Engineer: A phenylalanine on one of the target's helices sits amid a greasy patch, bordered by loops that carry aspartates. The target is a bacterial DUF6398 domain-containing protein: MKKNIVPKSMEEKYKEIISIINSFCIENLNGEYAKVCKELCAALSRKRPSPLIRGRSKTWACGIVHAIGTVNFLFDSTASPYIKASDLYEKFGVSNSTGSSKSKEIQEIMDMVPFDPEWTLPSRLFDNPFAWLVSIEGVTVDLREAPRELQELAFNEGVIPFIPDDRNMIEDKEKKAKGK

The starting design is a 70-residue minibinder: IDIEKIYEQKSRLFKKNGIDVGLRKVTDTVYIFILGKEELVVDIDDYIGPKYLFIDVVQKLVDIFLESQN

The predicted pose of the binder on its target:
Amino acid sequence: MKKNIVPKSMEEKYKEIISIINSFCIENLNGEYAKVCKELCAALSRKRPSPLIRGRSKTWACGIVHAIGTVNFLFDSTASPYIKASDLYEKFGVSNSTGSSKSKEIQEIMDMVPFDPEWTLPSRLFDNPFAWLVSIEGVTVDLREAPRELQELAFNEGVIPFIPDDRNMIEDKEKKAKGK
Amino acid sequence: IDIEKIYEQKSRLFKKNGIDVGLRKVTDTVYIFILGKEELVVDIDDYIGPKYLFIDVVQKLVDIFLESQN
Repeated sequence: MKKNIVPKSMEEKYKEIISIINSFCIENLNGEYAKVCKELCAALSRKRPSPLIRGRSKTWACGIVHAIGTVNFLFDSTASPYIKASDLYEKFGVSNSTGSSKSKEIQEIMDMVPFDPEWTLPSRLFDNPFAWLVSIEGVTVDLREAPRELQELAFNEGVIPFIPDDRNMIEDKEKKAKGK
Repeated sequence: IDIEKIYEQKSRLFKKNGIDVGLRKVTDTVYIFILGKEELVVDIDDYIGPKYLFIDVVQKLVDIFLESQN
């Protein structure tokens, strides 16, 4: 499923929210956060009815970034990137209670937990063990340690986000593209 | 580091994946995570912050779970 599909009735609200998200993430975080936050916004837009219909776009933008941040340890001082939650609320122009409540609402709607592999930043997926666990004939297997043939099968079935044995090749291609 | 809050958050993650994890405090810095009959001893002073503690403990508990199935 394309993660950025937005119903036509929600396109205007979605565009307003993601404009705020993009501006914040470019200035304070990175493009990876922007990408995953926009995917979460699109997923909320597909709810029936969508909760995005009501409320201010800056409040939704704050809540979305906060929810993704919670999954990815944004508020831990050892993280990179890092921001205090209070500074996040201030930059969006919302109160602490408003921002934290909206984030909690989003996490409940989407059944999000910290370290959730569905909302883990792409660069951190390999190191998230829950992204790679599958049940095969009643036995749980970590696909990072499985034969490549099984990894390819799982990837082709859409069970894992990439083939774990190819991790170094993906990084090398990204480094080449940036180096030029 | 608020281990009890970290444990509550970890418990939800493991529960979502069908894994039941317990916690017992031994000292101000040493905790035991319990997964069935297996135990993982953790000294929080070995970690520079709660993110590294959480990630390392999650991986170790998953490893224990995978081995205990055999």

Analyst: That phenylalanine is the target's Phe130, which both of the binder's contacting helices touch. Every structure and binding effect here is computed, and none is measured.

Engineer: The first step changes the binder's Leu13 to Glu and Pro50 to Thr. Leu13 rests on target Val113, Phe115 and Phe130, while Pro50 grazes target Asp76. How well does this bind?

Analyst: Probably far less well than before. No reliable bound arrangement emerges. Burying a charge among greasy side chains is a likely cost, though Thr50 may contribute. The start remains the baseline, the design each step builds on and is compared with.

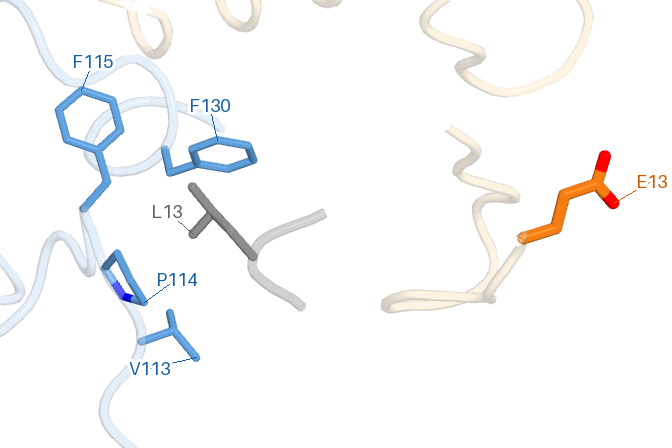
Leu13 to Glu, overlaid on the earlier pose near target Val113, Phe115 and Phe130, with the old side chain gray, the new one orange and target residues blue. Here and below, any dashes link polar atoms that lie close in one sampled model; the description keeps to bonds found in a majority of the models.

Engineer: Take Pro50 to Leu, Lys51 to Leu and Tyr52 to Val, early in the second helix. Pro50 skims target Asp76, Lys51 lies against target Phe73 and hydrogen-bonds with Asp76 and Thr78, and Tyr52 touches that threonine. Is binding impaired?

Analyst: Yes, severely, by prediction. The binder finds no convincing placement. Replacing all three may unsettle both the helix's start and its fit to the target loop.

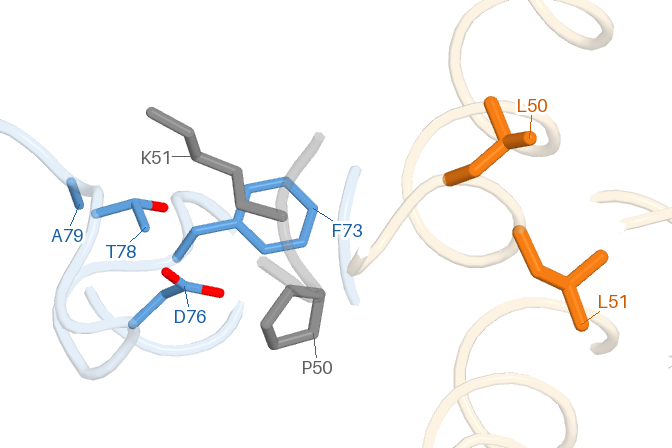
Lys51 to Leu and Pro50 to Leu, overlaid on the earlier pose beside target Phe73, Asp76 and Thr78.

Engineer: What is your verdict on Val62 to Ala, Phe65 to Arg and Leu66 to Arg? Val62 meets target Pro129, Phe130 and Leu133; Phe65 and Leu66 cover target Thr140, with Leu66 also reaching Leu133.

Analyst: Very unfavourable; predicted binding drops sharply. The complex is too uncertain to read. Shrinking one hydrophobic side chain and charging two others plausibly strips this patch of its cover.

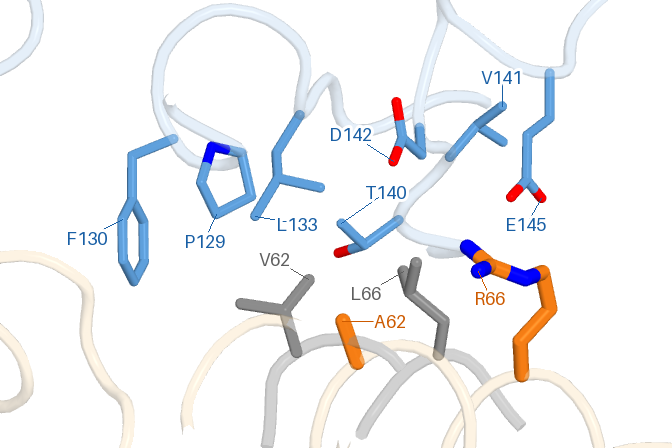
Leu66 to Arg and Val62 to Ala, overlaid on the earlier pose near target Pro129, Leu133 and Thr140.

Engineer: Consider Lys5 to Asn, Asn17 to Phe and Lys51 to Met. Lys5 has no lasting contact, Asn17 touches target Phe130, and Lys51 lies along the target's Phe73–Thr78 stretch. Does this variant retain less affinity?

Analyst: No, it is predicted to hold more, and becomes the baseline. Phe17 reaches target Phe130 and Leu133. Met51 nestles against target Phe73 and Ala79, keeping the backbone hydrogen bond to Asp76, while Asn5 makes no steady contact. Extra nonpolar burial may explain the gain, but the credit can't be divided.

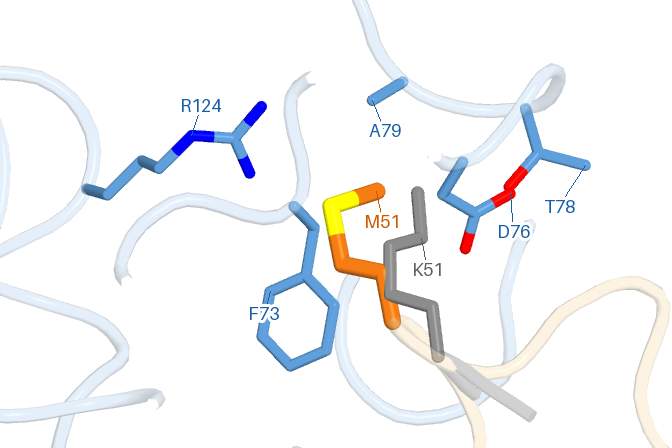
Lys51 to Met beside target Phe73, Asp76 and Ala79.

Engineer: Now Lys10 to Arg, Phe17 to Ile and Met51 to Lys. Lys10 touches target Pro114 in this baseline, and the other two sit as you describe. Does it gain or lose affinity?

Analyst: It is predicted to lose a great deal, with no trustworthy pose. The starting design docks with Lys51, so that reversion alone seems an incomplete explanation. Branched Ile17 may fit poorly where the flat ring lies.

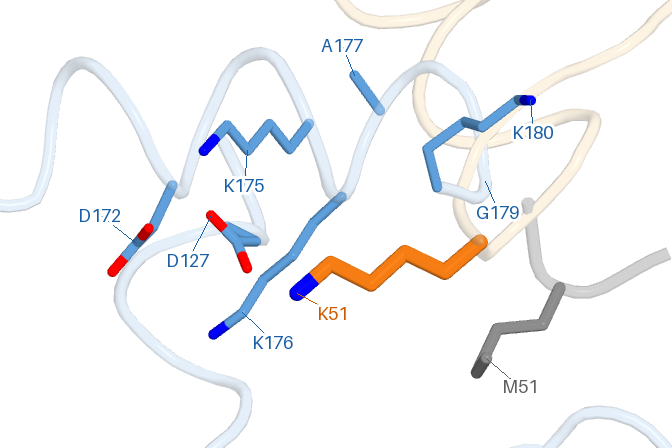
Met51 to Lys, overlaid on the earlier pose, with target residues including Asp127, Lys175 and Lys176.

Engineer: Evaluate Leu13 to Ala, Lys60 to Glu and Gln69 to Asn. Leu13 sits in the greasy patch, Lys60 is near the target's like-charged Lys178, and Gln69 touches target Val139 and hydrogen-bonds to Thr140's backbone.

Analyst: Predicted affinity decreases. Ala13 keeps target Val113 and Phe130 but misses Phe115, and neither Glu60 nor Asn69 holds a contact. Lost reach at 13 and 69 probably outweighs any relief from repulsion.

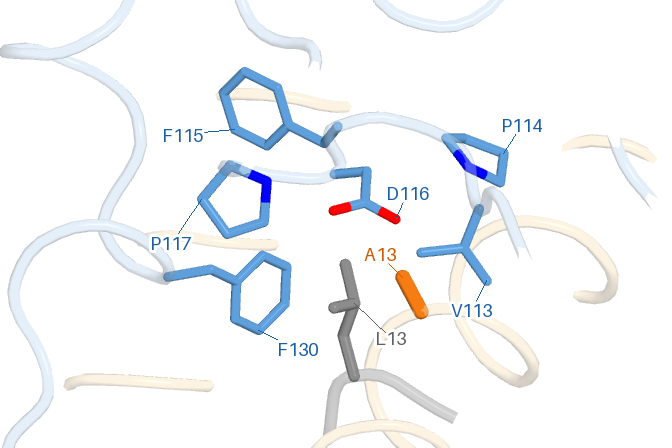
Leu13 to Ala among target Val113, Phe115 and Phe130.

Engineer: After Leu13 to Ile, Ile48 to Leu and Phe65 to Met, how well does it bind? Leu13 meets target Val113, Phe115 and Phe130, Ile48 in a binder loop touches target Thr78, and Phe65 covers target Thr140.

Analyst: Probably much less well. No dependable pose appears, so contacts can't explain it. All three stay hydrophobic, which suggests that shape matters at one or more of these positions.

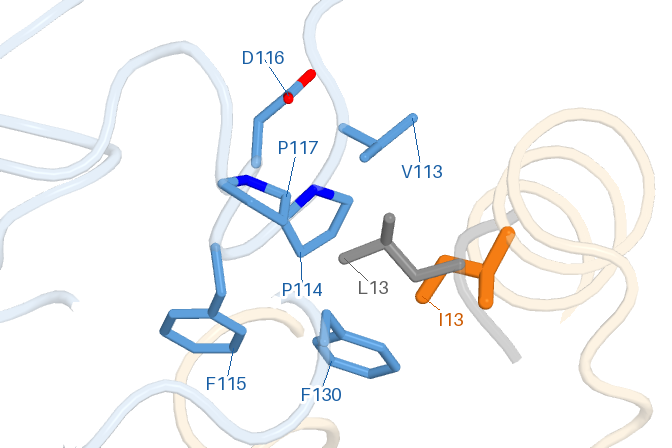
Leu13 to Ile near target Val113, Phe115 and Phe130.

Engineer: Is binding impaired by Phe17 to Tyr with Tyr52 to Phe? Phe17 lies on target Phe130 and Leu133, and Tyr52 on target Thr78 and Gly179.

Analyst: Yes, the modelled impairment is large, and the docking becomes uncertain. One ring gains a hydroxyl and the other loses one. A hydroxyl at 17 could be costly to bury, but either change may be responsible.

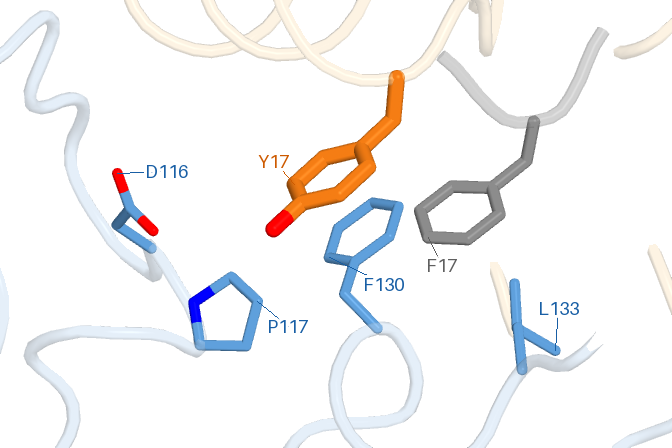
Phe17 to Tyr, overlaid on the earlier pose near target Pro117, Phe130 and Leu133.

Engineer: Your verdict on Lys10 to Arg, Asp56 to Glu and Lys60 to His? Lys10 touches target Pro114, and the other two lie near target Lys178.

Analyst: Unfavourable; computed binding goes down. None of the new side chains holds a contact. The binder's Arg12 also loses a salt bridge to target Asp111, and its Ile48 leaves target Thr78, so the cost may be indirect.

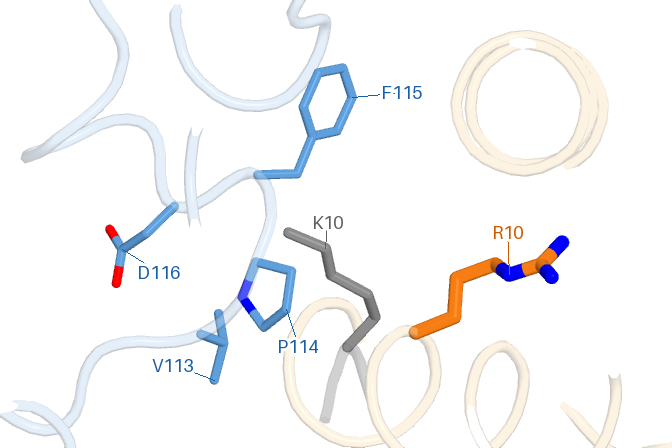
Lys10 to Arg near target Val113 and Pro114.

Engineer: Take Arg12 to His and Phe65 to Gln. Besides that salt bridge, Arg12 hydrogen-bonds to the backbone of target Met112 and touches Val113. Phe65 rests on target Thr140. Is less affinity retained?

Analyst: Yes, less is expected. His12 keeps only target Val113, and Gln65 loses its contact. Histidine probably lacks arginine's reach, while glutamine offers no broad nonpolar face.

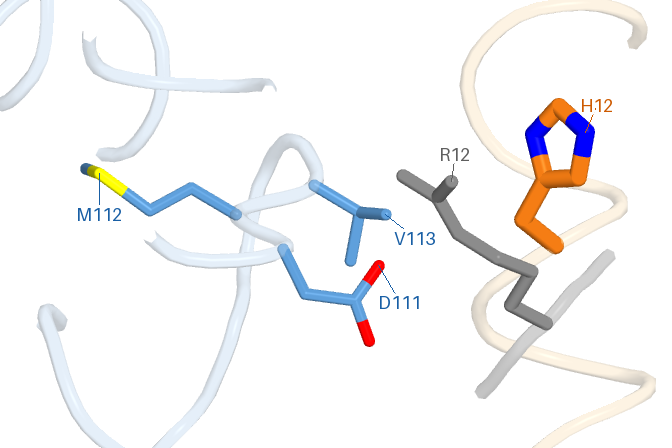
Arg12 to His beside target Asp111, Met112 and Val113.

Engineer: Does affinity rise or fall with Met51 to Leu, Val58 to Ser and Leu66 to Phe? Met51 contacts target Phe73 and Ala79, Val58 target Phe115, Pro129 and Phe130, and Leu66 target Leu133 and Thr140.

Analyst: It falls steeply in the prediction, leaving no credible pose. Serine puts a small polar group in the hydrophobic centre, a plausible cause. Leu51 is also suspect, since step two includes it too.

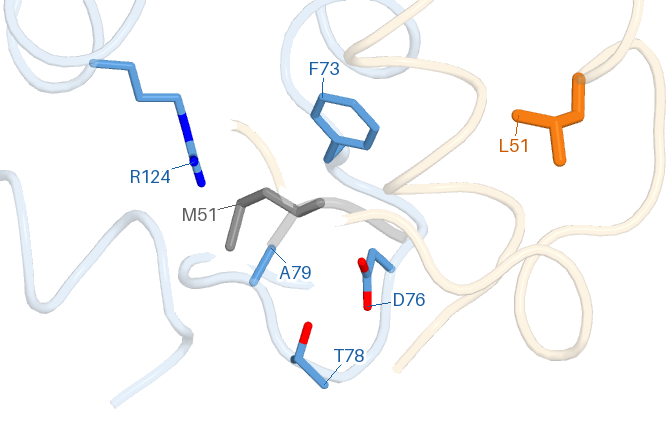
Met51 to Leu, overlaid on the earlier pose beside target Phe73, Asp76 and Ala79.

Engineer: Evaluate Gly49 to Lys and Phe54 to Tyr. Gly49 brushes target Asp76 and Thr78, and Phe54 lies against target Phe73 and Phe115.

Analyst: Computed affinity decreases. Lys49 hydrogen-bonds to target Ser77, and Tyr54 keeps both rings while bonding to the backbone of target Pro114. However, the binder's Lys10, Ile48 and Pro50 lose contacts. The new bonds perhaps fail to repay that disturbed packing.

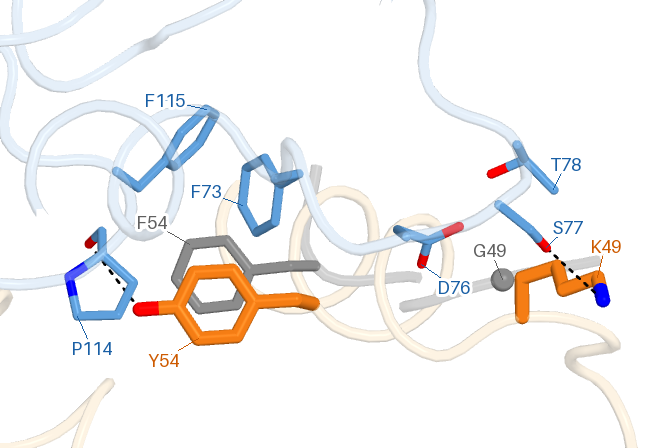
Phe54 to Tyr and Gly49 to Lys, with target Phe73, Ser77, Pro114 and Phe115.

Engineer: How well does it bind after Gln9 to Glu and Ser11 to Lys? In the first helix, Gln9 touches target Pro114 and Ser11 has no regular partner.

Analyst: Probably better than before, and this becomes the baseline. Glu9 still touches target Pro114, and Lys11 makes no steady contact. The binder's Lys16 gains target Val113 and its Phe54 gains Pro114, but other contacts go, including Arg12's salt bridge. The contacts don't clearly explain the gain.

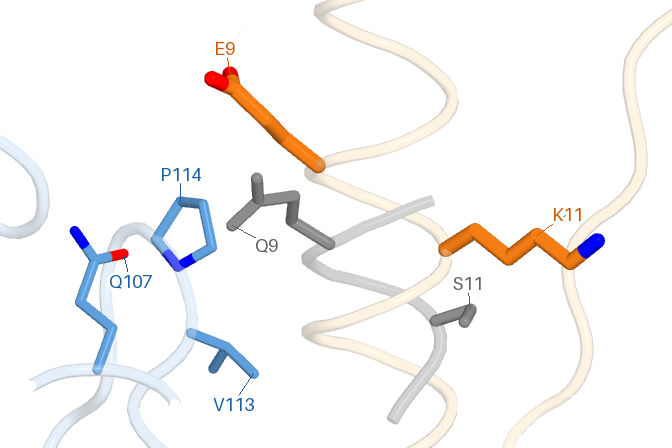
Gln9 to Glu and Ser11 to Lys, with target Gln107, Val113 and Pro114.

Engineer: Is binding impaired by Phe17 to Thr, Met51 to Tyr and Ile55 to Lys? Phe17 now meets target Pro117 and Phe130, Met51 target Phe73, Asp76 and Ala79, and Ile55 target Phe73 and Phe115.

Analyst: Yes, heavily, according to the prediction. The binder shifts: Thr17 keeps only target Pro117, Tyr51 loses contact, and Lys55 touches target Pro114 instead. New salt bridges form elsewhere, but apparently can't replace the packing on the target's aromatic rings.

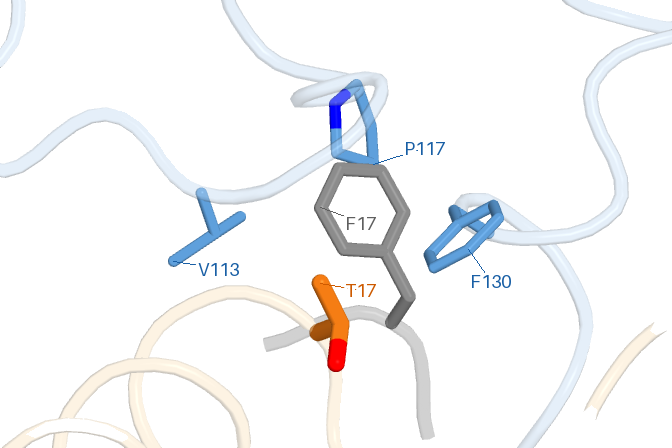
Phe17 to Thr, with the old binder overlaid on the new pose near target Val113, Pro117 and Phe130.

Engineer: What verdict for Arg12 to Asp and Lys16 to Arg? Arg12 bonds to the backbone of target Met112. Lys16 bonds to that of target Asp111, touches Val113 and forms a salt bridge with Asp116.

Analyst: Strongly unfavourable for predicted binding, and no pose is dependable. Asp12 brings a negative charge toward an acidic loop, which probably repels it, although the bulkier Arg16 may also misfit.

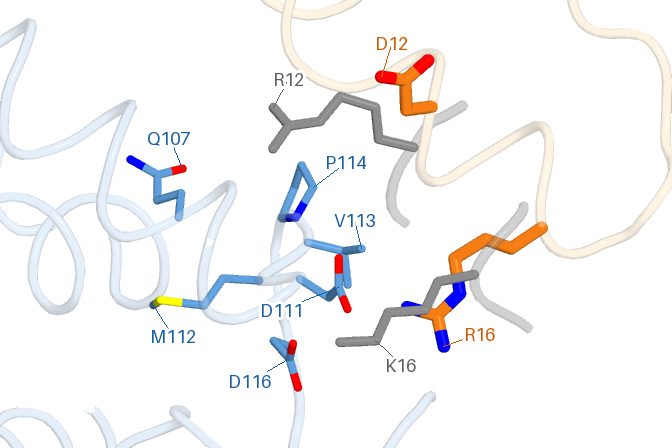
Lys16 to Arg and Arg12 to Asp beside target Asp111, Met112 and Asp116.

Engineer: With Glu9 to Gln and Leu66 to Phe, is less affinity retained? Glu9 touches target Pro114, and Leu66 target Leu133 and Thr140.

Analyst: Yes, less is predicted. Both replacements keep those partners, but the binder's Gln69 loses its hold on target Thr140. The larger ring may displace it, and undoing Glu9 may also cost something.

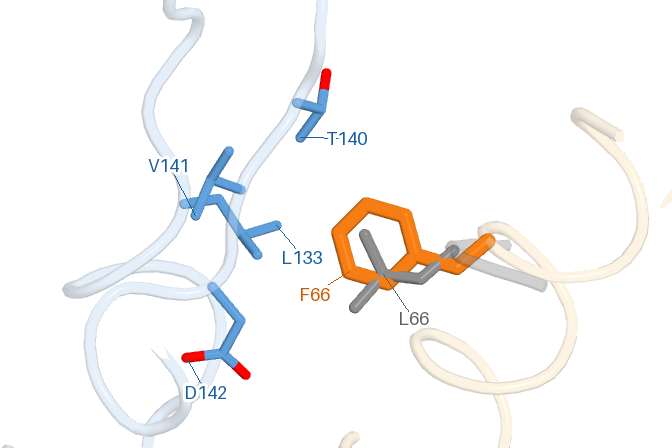
Leu66 to Phe beside target Leu133 and Thr140.

Engineer: Does it gain or lose affinity with Lys10 to Ile, Gly49 to Ser and Gln59 to Lys? Lys10 and Gly49 have no steady partners in this baseline, and Gln59 hydrogen-bonds to target Arg144.

Analyst: It gains predicted affinity and becomes the baseline. Ser49 hydrogen-bonds to target Asp76 and Thr78, Lys59 lies against target Asp127, and Ile10 holds no contact. Serine may fit this loop more neatly than lysine, and a positive charge near Asp127 may help, though neither is tested alone.

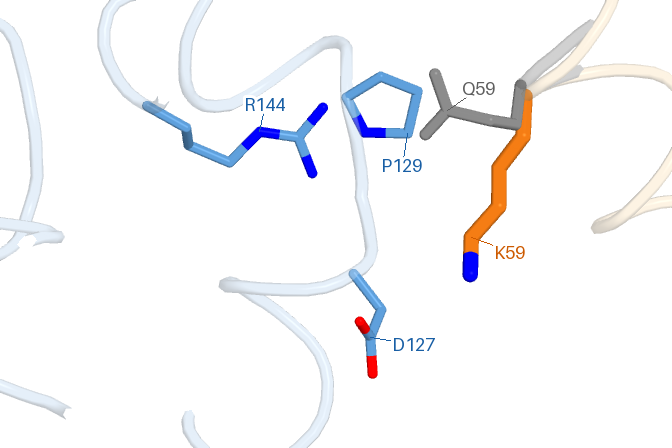
Gln59 to Lys, with target Asp127, Pro129 and Arg144.

Engineer: Which design is best overall?

Analyst: That one, which carries the changes from steps four, thirteen and seventeen and is predicted to bind far better than the start: IDIENIYEEIKRLFKKFGIDVGLRKVTDTVYIFILGKEELVVDIDDYISPMYLFIDVVKKLVDIFLESQN

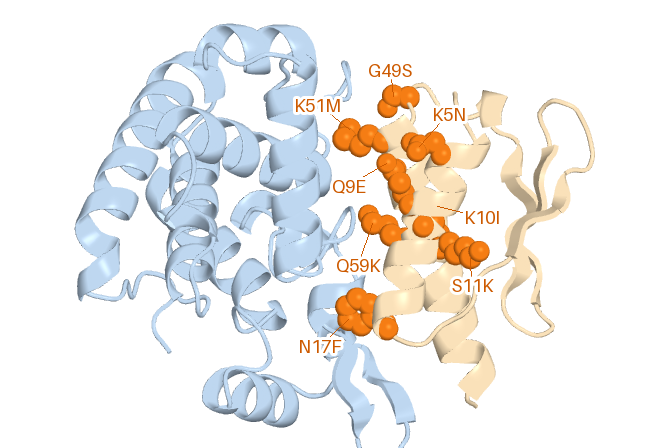
The final complex, with the target pale blue, the binder pale orange and side chains that differ from the start shown as orange spheres.

Engineer: So what does this target want from a binder?

Analyst: The predictions favor continuous hydrophobic cover. The binder's Leu13, Phe14, Phe17, Val58 and Val62 surround target Phe130, while its Met51, Phe54 and Ile55 cover target Phe73, the latter two also reaching Phe115. Its Phe65 and Leu66 extend that cover to target Thr140.

At the rim, they favor polar side chains of the right length: the binder's Arg12 and Lys16 along the target's Asp111–Asp116 loop, small Ser49 by target Asp76 and Thr78, Lys59 by target Asp127, and Gln69 reaching target Thr140.

They argue against charged or small polar groups in the hydrophobic centre, an acid at binder position 12, and assuming that a similar side chain or an extra hydrogen bond is harmless. Since every step combines changes, these preferences for individual positions remain inferences.